The target was the flagellar protein FliT from Gammaproteobacteria: MPNAADRYQQLQLITLGEQLTEALRAKDWERVGQVDLQVRRCLAELATVESPSPELQKLKTQLHELYARVLPAYANACEQLRQLLINHMDYAEGRSAYLRTDLLQGER

The starting binder was a nanobody (VHH): DVQLVESGGGLVQPGGSLRLSCAASGFTSKNYNMGWFRQAPGKEREFIGAINWVLGSTRYAISERGRFTISRDNSKNTLYLQMNSLRPEDTAVYYCAATPNFMINNGSDDWYDYWGQGTLVTVSS

Here is the predicted structure of the unmutated complex.
Amino acid sequence: MPNAADRYQQLQLITLGEQLTEALRAKDWERVGQVDLQVRRCLAELATVESPSPELQKLKTQLHELYARVLPAYANACEQLRQLLINHMDYAEGRSAYLRTDLLQGER
Amino acid sequence: DVQLVESGGGLVQPGGSLRLSCAASGFTSKNYNMGWFRQAPGKEREFIGAINWVLGSTRYAISERGRFTISRDNSKNTLYLQMNSLRPEDTAVYYCAATPNFMINNGSDDWYDYWGQGTLVTVSS
């Protein structure tokens, strides 16, 4: 039987996935980025779990599929935001000295 | 072997109410999204609304806002559609649908993997 910690982690992923899909539907790209960081942190914590339940593993797969379905549109939106931030930072001096502008580009 | 079975359709007079049910079975987890669609004779299938099963959050097509309510009974694995103030234009076959995946588009049936056979609702004098 899944333990209470495993069920809590499942609820975290379900909640974050719903928040992500709502932000994407609303085209709230700032919120998408915030939720994406929370998803990544949650997934990193899950990587330390020794025996994740089959249901938790399915949630991870479903979330991956969501990203795959929406990544092209998400990448375009992030590129538009990145260009806006670059232009703003050029006004304020210190262009990309402190800021990585490739936040969601997937360039690695 | 996921199965969705709609029931509760029938003949109802204009202004009346009807509650549709969709019994779900065969899912290996409780994390899924379910939705209601309808198709009138000679028309394309139309999205009504959806619910995230675990969270209970709902989303409706703009045209159906205010008259239809989606709910669920977790203990019976059953989705409901409460329809009020029915009109002859609501005459259609009503379908429930489900997906284990997250979904963004609340109007596209290509997000849904599983479908019921439908239940007929007729609104007439």
């Amino acid at each position: 039987m899944p333990n209470a910690a495993d069920r809590y982690q499942q609820l975290q992923l379900i909640t974050l996935g719903e928040q992500l899909t709502e932000a994407l539907r609303a085209k709230d790209w700032e919120r998408v980025g915030q939720v994406d960081l929370q998803v990544r942190r949650c997934l990193a914590e899950l990587a330390t779990v020794e025996s994740p339940s089959p249901e938790l593993q399915k949630l991870k797969t479903q979330l991956h599929e969501l990203y795959a379905r929406v990544l092209p549109a998400y990448a375009n939106a992030c590129e538009q935001l990145r260009q806006l931030l670059i232009n703003h930072m050029d006004y304020a001096e210190g262009r990309s000295a402190y800021l990585r502008t490739d936040l969601l580009q997937g360039e690695r | 072997d996921v199965q969705l079975v709609e029931s509760g359709g029938g003949l109802v007079q204009p202004g009346g109410s009807l509650r549709l049910s969709c019994a779900a079975s065969g899912f290996t987890s409780k994390n899924y999204n379910m939705g209601w669609f309808r198709q009138a004779p000679g028309k394309e299938r139309e999205f009504i609304g959806a619910i995230n099963w675990v969270l209970g959050s709902t989303r409706y097509a703009i045209s159906e806002r205010g008259r239809f309510t989606i709910s669920r009974d977790n203990s019976k694995n059953t989705l409901y559609l409460q329809m009020n103030s029915l009109r002859p234009e609501d005459t259609a076959v009503y379908y429930c649908a489900a997906t284990p995946n997250f979904m963004i588009n609340n109007g596209s049936d290509d997000w849904y993997d599983y479908w019921g056979q439908g239940t007929l609702v007729t609104v007439s004098s």

The site lay on the target's helices, where hydrophobic Ile14, Leu59, Leu63 and Leu66 sat among polar and charged residues. In the starting complex, the binder's CDR1 loop reached target Glu55, Lys58 and Gln62, CDR2 met target Ile14, Glu18, Glu22 and Arg25, and CDR3 covered much of the hydrophobic surface and extended to target Arg69. Residues are numbered sequentially along each chain, without an antibody numbering scheme. Every structure and every verdict on binding came from a prediction, with nothing measured. Each mutant was made from the best design so far, called the incumbent, and compared with it.

Leu55→Val, in the binder's CDR2, gave a poorer predicted binder than the starting design. Leucine had rested against target Ile14 and Glu18, whereas the mutant could not be placed reliably on the target. Valine is shorter and branches closer to the backbone, so it may have lacked the reach for that surface.

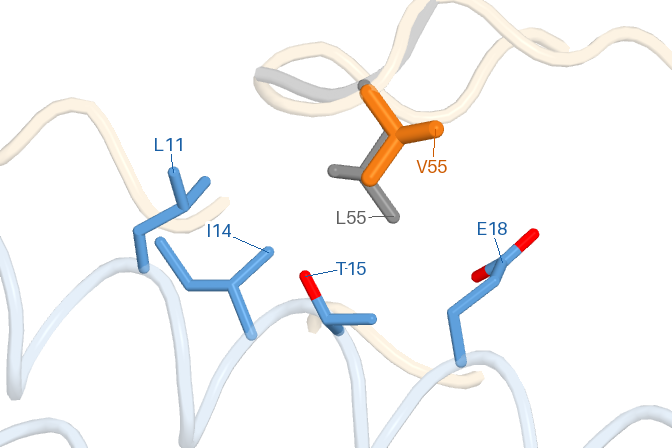
Leu55→Val is overlaid on the earlier design's pose, with the old side chain in gray, the new one in orange and target Leu11, Ile14, Thr15 and Glu18 in blue. Each close-up shows one of several predicted models, with close polar atoms joined by dashes; the text follows the consensus of the predictions, so the two can differ.

Pro100→Asp, in CDR3, was favored by the calculation and became the incumbent. Proline had offered only a backbone hydrogen bond to target Gln62. Aspartate kept that bond and added a salt bridge to target Lys58, a pairing of opposite charges that plausibly explained the gain. Other parts of the interface shifted too: binder Asn31 acquired hydrogen bonds to target Arg7 and Gln10, and binder Phe102 gained a backbone hydrogen bond to target Gln62.

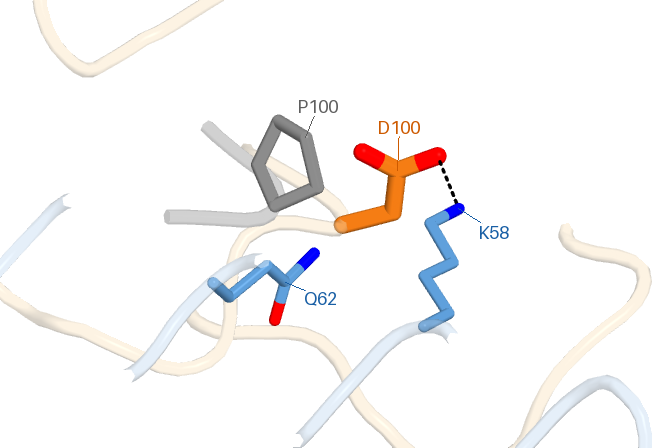
Pro100→Asp is shown with target Lys58 and Gln62.

Val54→Leu, in CDR2, underperformed badly in silico. Valine had nestled against target Ile14, and with leucine the model found no dependable binding arrangement. Both residues are hydrophobic, which suggested a problem of size or shape.

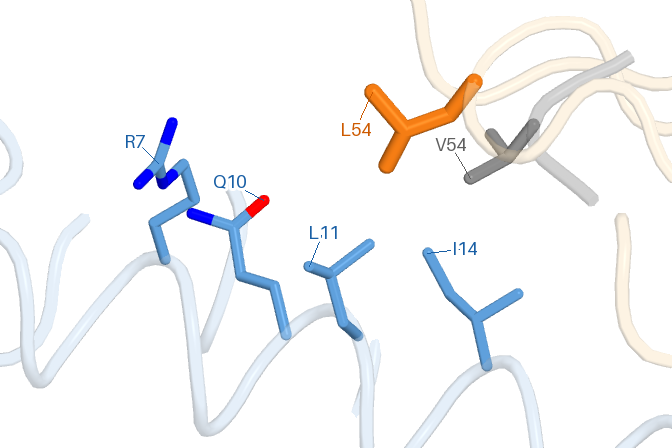
Val54→Leu appears beside target Arg7, Gln10, Leu11 and Ile14.

With Leu55→Thr, the modelled interface deteriorated sharply. The mutant's placement was too uncertain to show what replaced leucine's contacts with target Ile14 and Glu18. Threonine has roughly the shape of valine but carries a hydroxyl, so it may have added a loss of hydrophobic surface to the loss of reach.

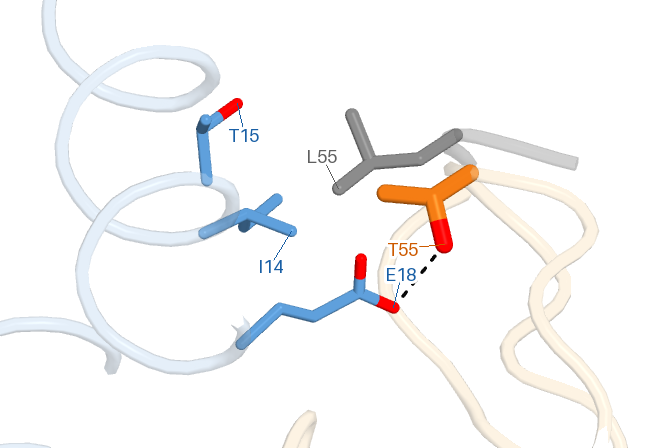
Leu55→Thr is drawn with target Ile14, Thr15 and Glu18.

Arg59→Tyr, also in CDR2, left predicted binding about the same, and the incumbent stayed. Arginine had formed a salt bridge with target Glu22 while lying against the similarly charged target Arg25. Tyrosine kept the contact with Arg25 but had neither the attraction nor the repulsion, and those two changes may have cancelled.

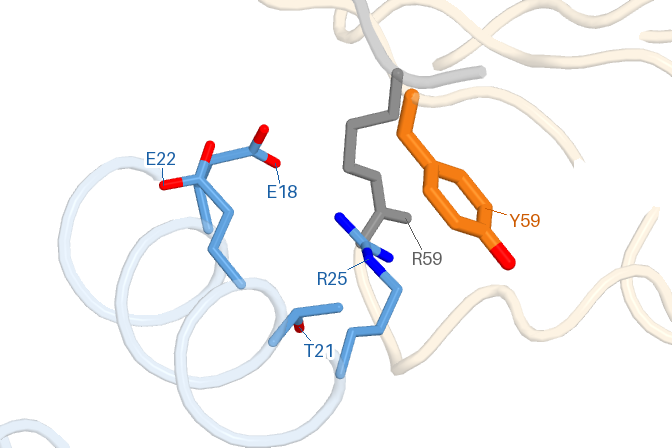
Target Glu18, Thr21, Glu22 and Arg25 accompany Arg59→Tyr.

Val54→Phe was strongly disfavored by the calculation. Where valine had met target Ile14, the mutant offered no trustworthy geometry to inspect. A rigid aromatic ring needs much more room than valine, so crowding was a reasonable inference, as it had been for leucine.

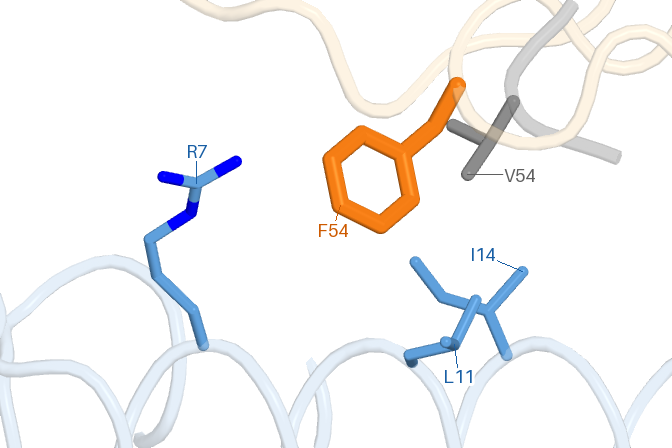
Val54→Phe is shown near target Arg7, Leu11 and Ile14.

The CDR1 mutant Asn31→Met was predicted to bind worse. Asparagine had made hydrogen bonds to target Arg7 and Gln10, while methionine held no lasting contact with the target. An amide can both donate and accept hydrogen bonds, and a largely nonpolar side chain was probably a poor partner for this polar patch.

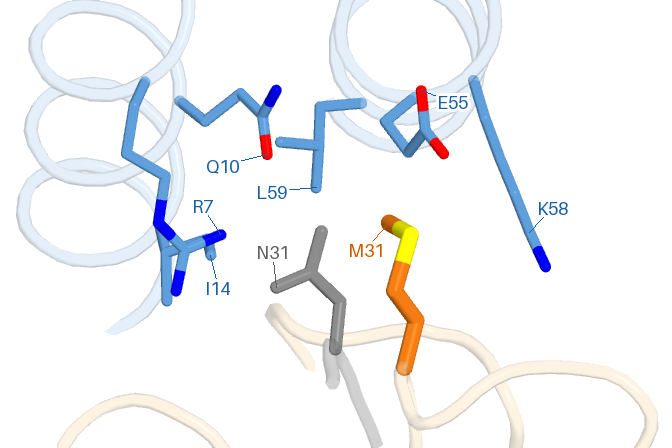
Asn31→Met appears with target Arg7, Gln10, Ile14, Glu55, Lys58 and Leu59.

Val54→Glu underperformed the incumbent in silico, though by less than leucine or phenylalanine had. The mutant's position on the target was unresolved. Glutamate is longer than valine and charged, and either property could have suited the contact with target Ile14 poorly.

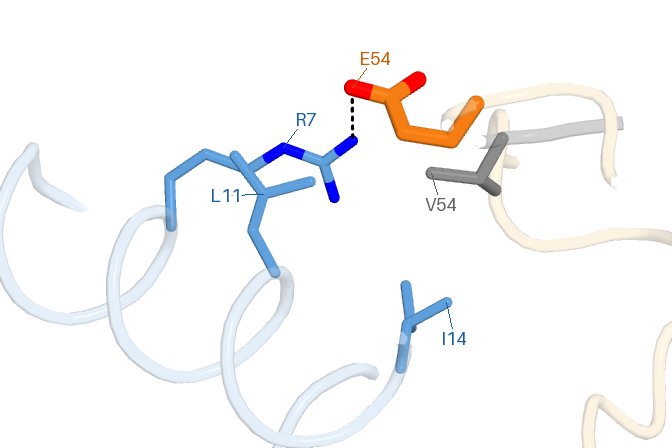
Val54→Glu is drawn beside target Arg7, Leu11 and Ile14.

Ile104→Val, in CDR3, produced a poorer predicted binder. Isoleucine had been well engaged in the starting design, but in the incumbent it only grazed target Thr21, and valine made no persistent contact. So small a difference in contacts did not explain the result.

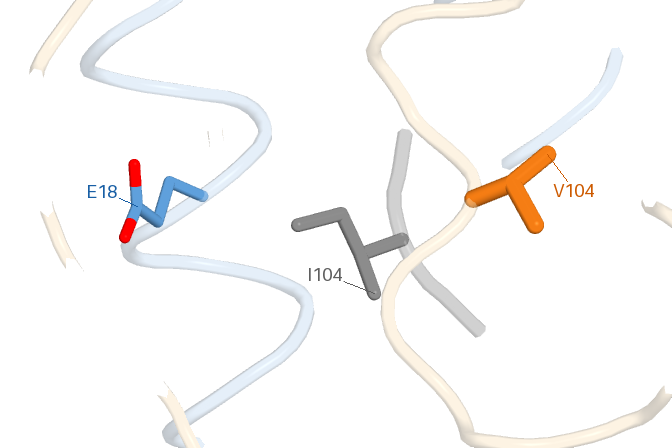
Ile104→Val is shown with target Glu18.

The calculation disfavored Val54→Ile. Isoleucine keeps valine's branching and adds a single carbon, yet even this mutant lacked a well-defined pose. Leucine, phenylalanine, glutamate and isoleucine are all larger than valine, which pointed to a tight fit where the binder met target Ile14.

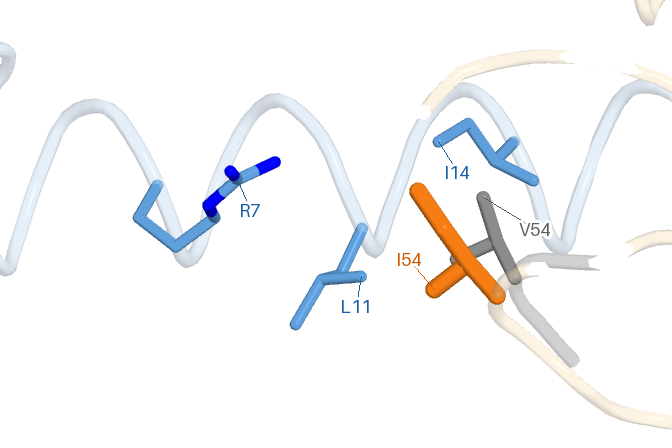
Target Arg7, Leu11 and Ile14 are drawn around Val54→Ile.

The Arg59→Glu mutant was predicted to bind far worse, and no convincing complex emerged for it. Reversing the charge ruled out the salt bridge to target Glu22, but tyrosine had given that up at little cost. The likelier trouble was an acid placed near target Glu18 and Glu22, with repulsion outweighing any attraction to target Arg25.

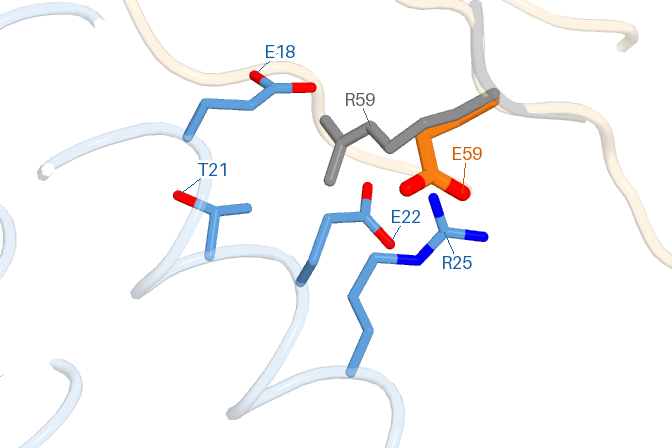
Arg59→Glu is overlaid on the earlier design's pose, with target Glu18, Thr21, Glu22 and Arg25.

With Phe102→Met, in CDR3, the modelled interface improved greatly, and this mutant, which retained Asp100, became the incumbent. Methionine had the same partners as phenylalanine, lying against target Ile14 and Leu59 with a backbone hydrogen bond to target Gln62. The visible change was next door, where binder Met103 left target Gly17 and gained contact with target Leu59. A slimmer, flexible side chain may have let the loop settle more snugly, although the contacts alone did not account for the size of the gain.

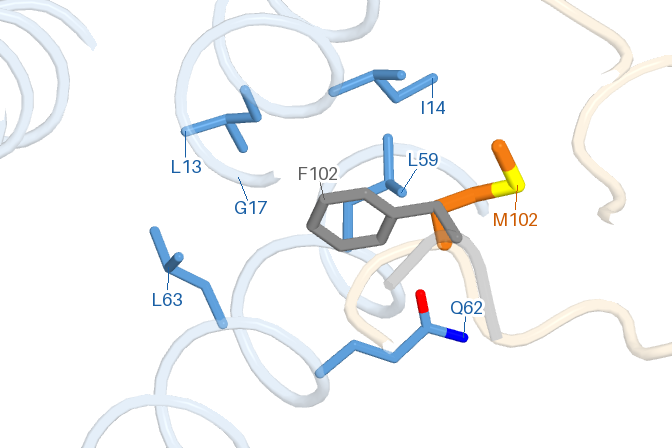
Phe102→Met appears among target Leu13, Ile14, Gly17, Leu59, Gln62 and Leu63.

The adjacent substitution Met103→Ile underperformed in silico. Methionine had touched target Leu13, Leu59, Gln62, Leu63 and Leu66. Isoleucine lost Leu13 and Leu59, instead meeting target Gly17 and making a backbone hydrogen bond to target Thr21, while binder Ile104 picked up target Glu65 and Leu66. These additions apparently did not make up for the reach of methionine's unbranched chain into the leucine cluster.

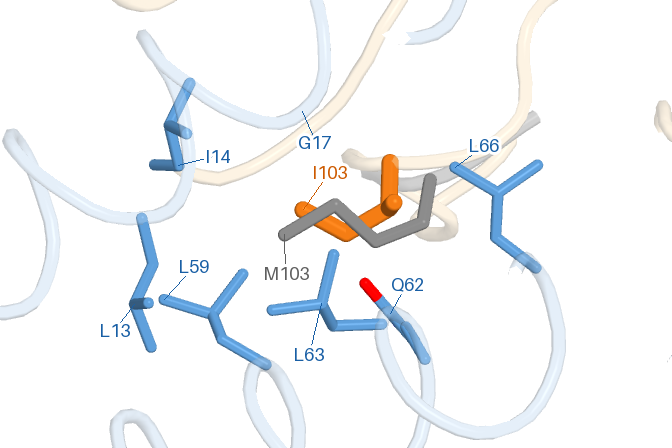
Met103→Ile is shown with target Leu13, Ile14, Gly17, Leu59, Gln62, Leu63 and Leu66.

Asn105→Ile, further along CDR3, gave a better predicted binder and was carried forward with Asp100 and Met102. Asparagine had only brushed target Thr21, Leu66 and Val70. Isoleucine sat firmly against target Thr21, Leu24, Arg25 and Leu66. The gain probably came from covering nonpolar surface that a small polar amide had left underused.

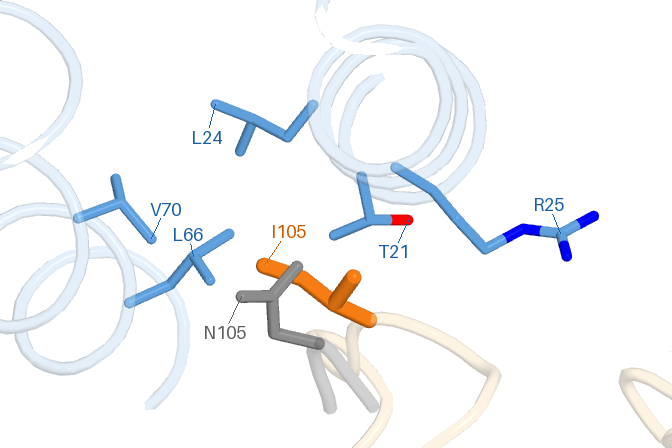
Asn105→Ile is drawn with target Thr21, Leu24, Arg25, Leu66 and Val70.

Trp111→Glu, late in CDR3, performed about as well as the incumbent in silico and was not adopted. Tryptophan had leaned on target Arg69, but glutamate formed no stable contact despite its complementary charge. Binder Asp110 lost its salt bridge to that arginine, and binder Met103 lost touch with target Leu13. Meanwhile, binder Asn52 gained a hydrogen bond to target Glu18 and binder Arg59 came to rest against target Arg25, which may have offset the losses.

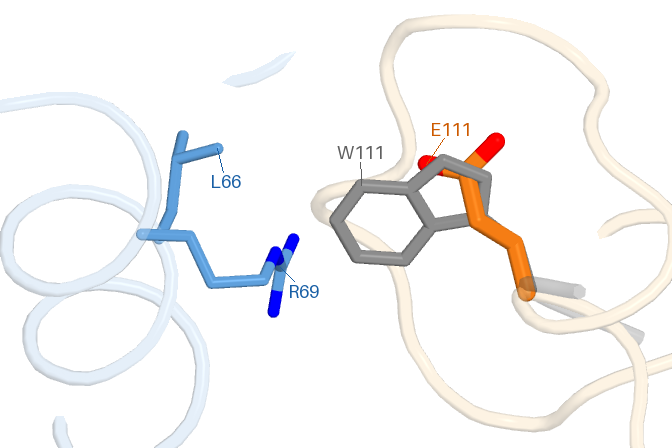
Trp111→Glu appears with target Leu66 and Arg69.

Met103→Ile, now made in the incumbent carrying Ile105, was again disfavored by the calculation. Isoleucine once more exchanged target Leu13 and Leu59 for Gly17, and binder Ile105 also lost its contact with target Leu24. Seeing the same exchange in two backgrounds strengthened the inference that methionine's reach mattered.

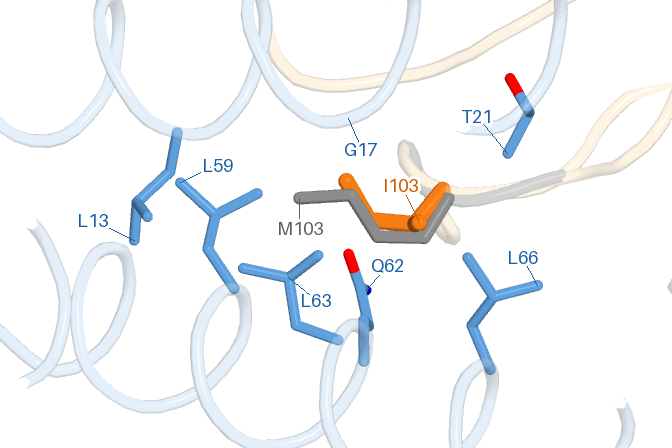
Target Leu13, Gly17, Thr21, Leu59, Gln62, Leu63 and Leu66 are drawn around Met103→Ile.

Ser29→Asp, in CDR1, made a much poorer predicted binder. Serine had formed a hydrogen bond with target Glu55, whereas aspartate found no consistent partner. Binder Asn31 also lost its bonds to target Arg7 and Gln10, and binder Leu55 parted from target Glu18. New contacts from binder Asn52 to target Glu18 and from binder Met103 to target Gly17 did not compensate. Repulsion between aspartate and target Glu55 may have displaced the loop.

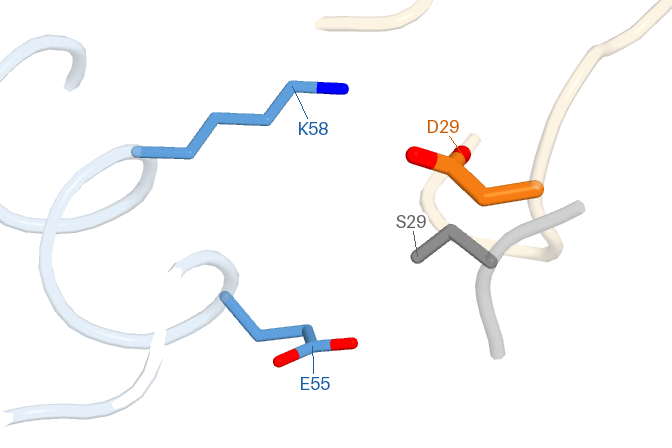
Ser29→Asp is shown beside target Glu55 and Lys58.

With Asn31→Thr, the modelled interface deteriorated severely. Asparagine had bonded to target Arg7 and Gln10, and the mutant could not be positioned with any certainty. Threonine is polar too, so polarity alone seemed insufficient. Together with the methionine result, this suggested that the position depended on the length and bonding geometry of asparagine's amide.

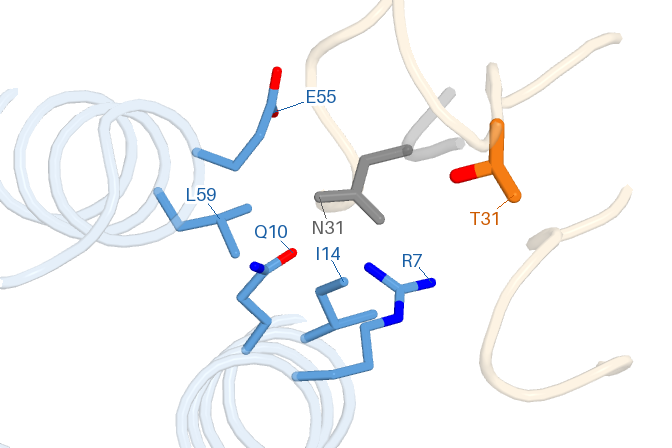
Asn31→Thr is overlaid on the earlier design's pose, with target Arg7, Gln10, Ile14, Glu55 and Leu59.

Trp111→Asp left predicted binding essentially unchanged, so the incumbent was retained. Aspartate only skimmed target Arg69, where tryptophan had rested, and binder Asp110 again lost its salt bridge. Binder Asn52 gained a hydrogen bond to target Glu18, and binder Arg59 met target Thr21. As with glutamate, gains elsewhere may have balanced a weaker hold on this edge of the site.

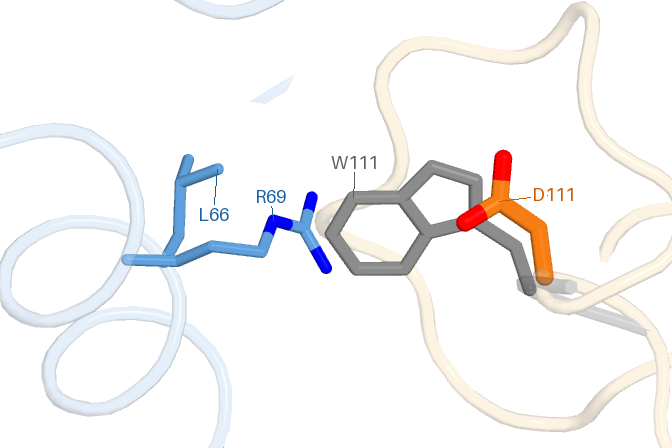
Trp111→Asp is drawn with target Leu66 and Arg69.

The best design in the series was Pro100→Asp + Phe102→Met + Asn105→Ile. It was predicted to bind far better than the start, with a confidently modelled interface, and had this sequence: DVQLVESGGGLVQPGGSLRLSCAASGFTSKNYNMGWFRQAPGKEREFIGAINWVLGSTRYAISERGRFTISRDNSKNTLYLQMNSLRPEDTAVYYCAATDNMMIINGSDDWYDYWGQGTLVTVSS

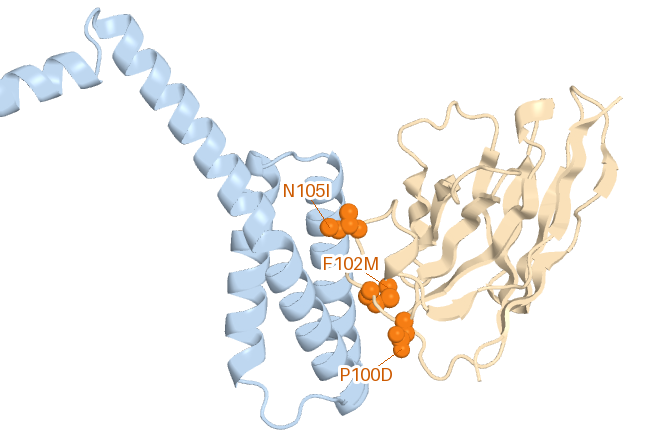
The whole final complex is shown with the target in pale blue, the binder in pale orange and the side chains that differ from the start as orange spheres.

Against this target, the predictions favored a hydrophobic stretch of CDR3 flanked by well-matched polar contacts. At the centre, they preferred flexible, unbranched methionines at binder positions 102 and 103, against target Ile14 and the leucine cluster, and a nonpolar isoleucine at 105, against target Leu24 and Leu66. Isoleucine also outranked valine at binder position 104, for reasons the contacts left unclear. In CDR2, compact Val54 and longer Leu55 were the preferred partners for target Ile14. Around this core, the calculation favored binder Asp100 opposite target Lys58, binder Ser29 opposite target Glu55, and binder Asn31 opposite target Arg7 and Gln10.

The binder tolerated tyrosine at position 59 and either acid at 111, without predicted gain. The predictions argued against larger side chains at binder position 54, shorter ones at 55, phenylalanine at 102, isoleucine at 103 and loss of the amide at 31. They also strongly disfavored acids at binder positions 29 and 59, which faced the target's own glutamates.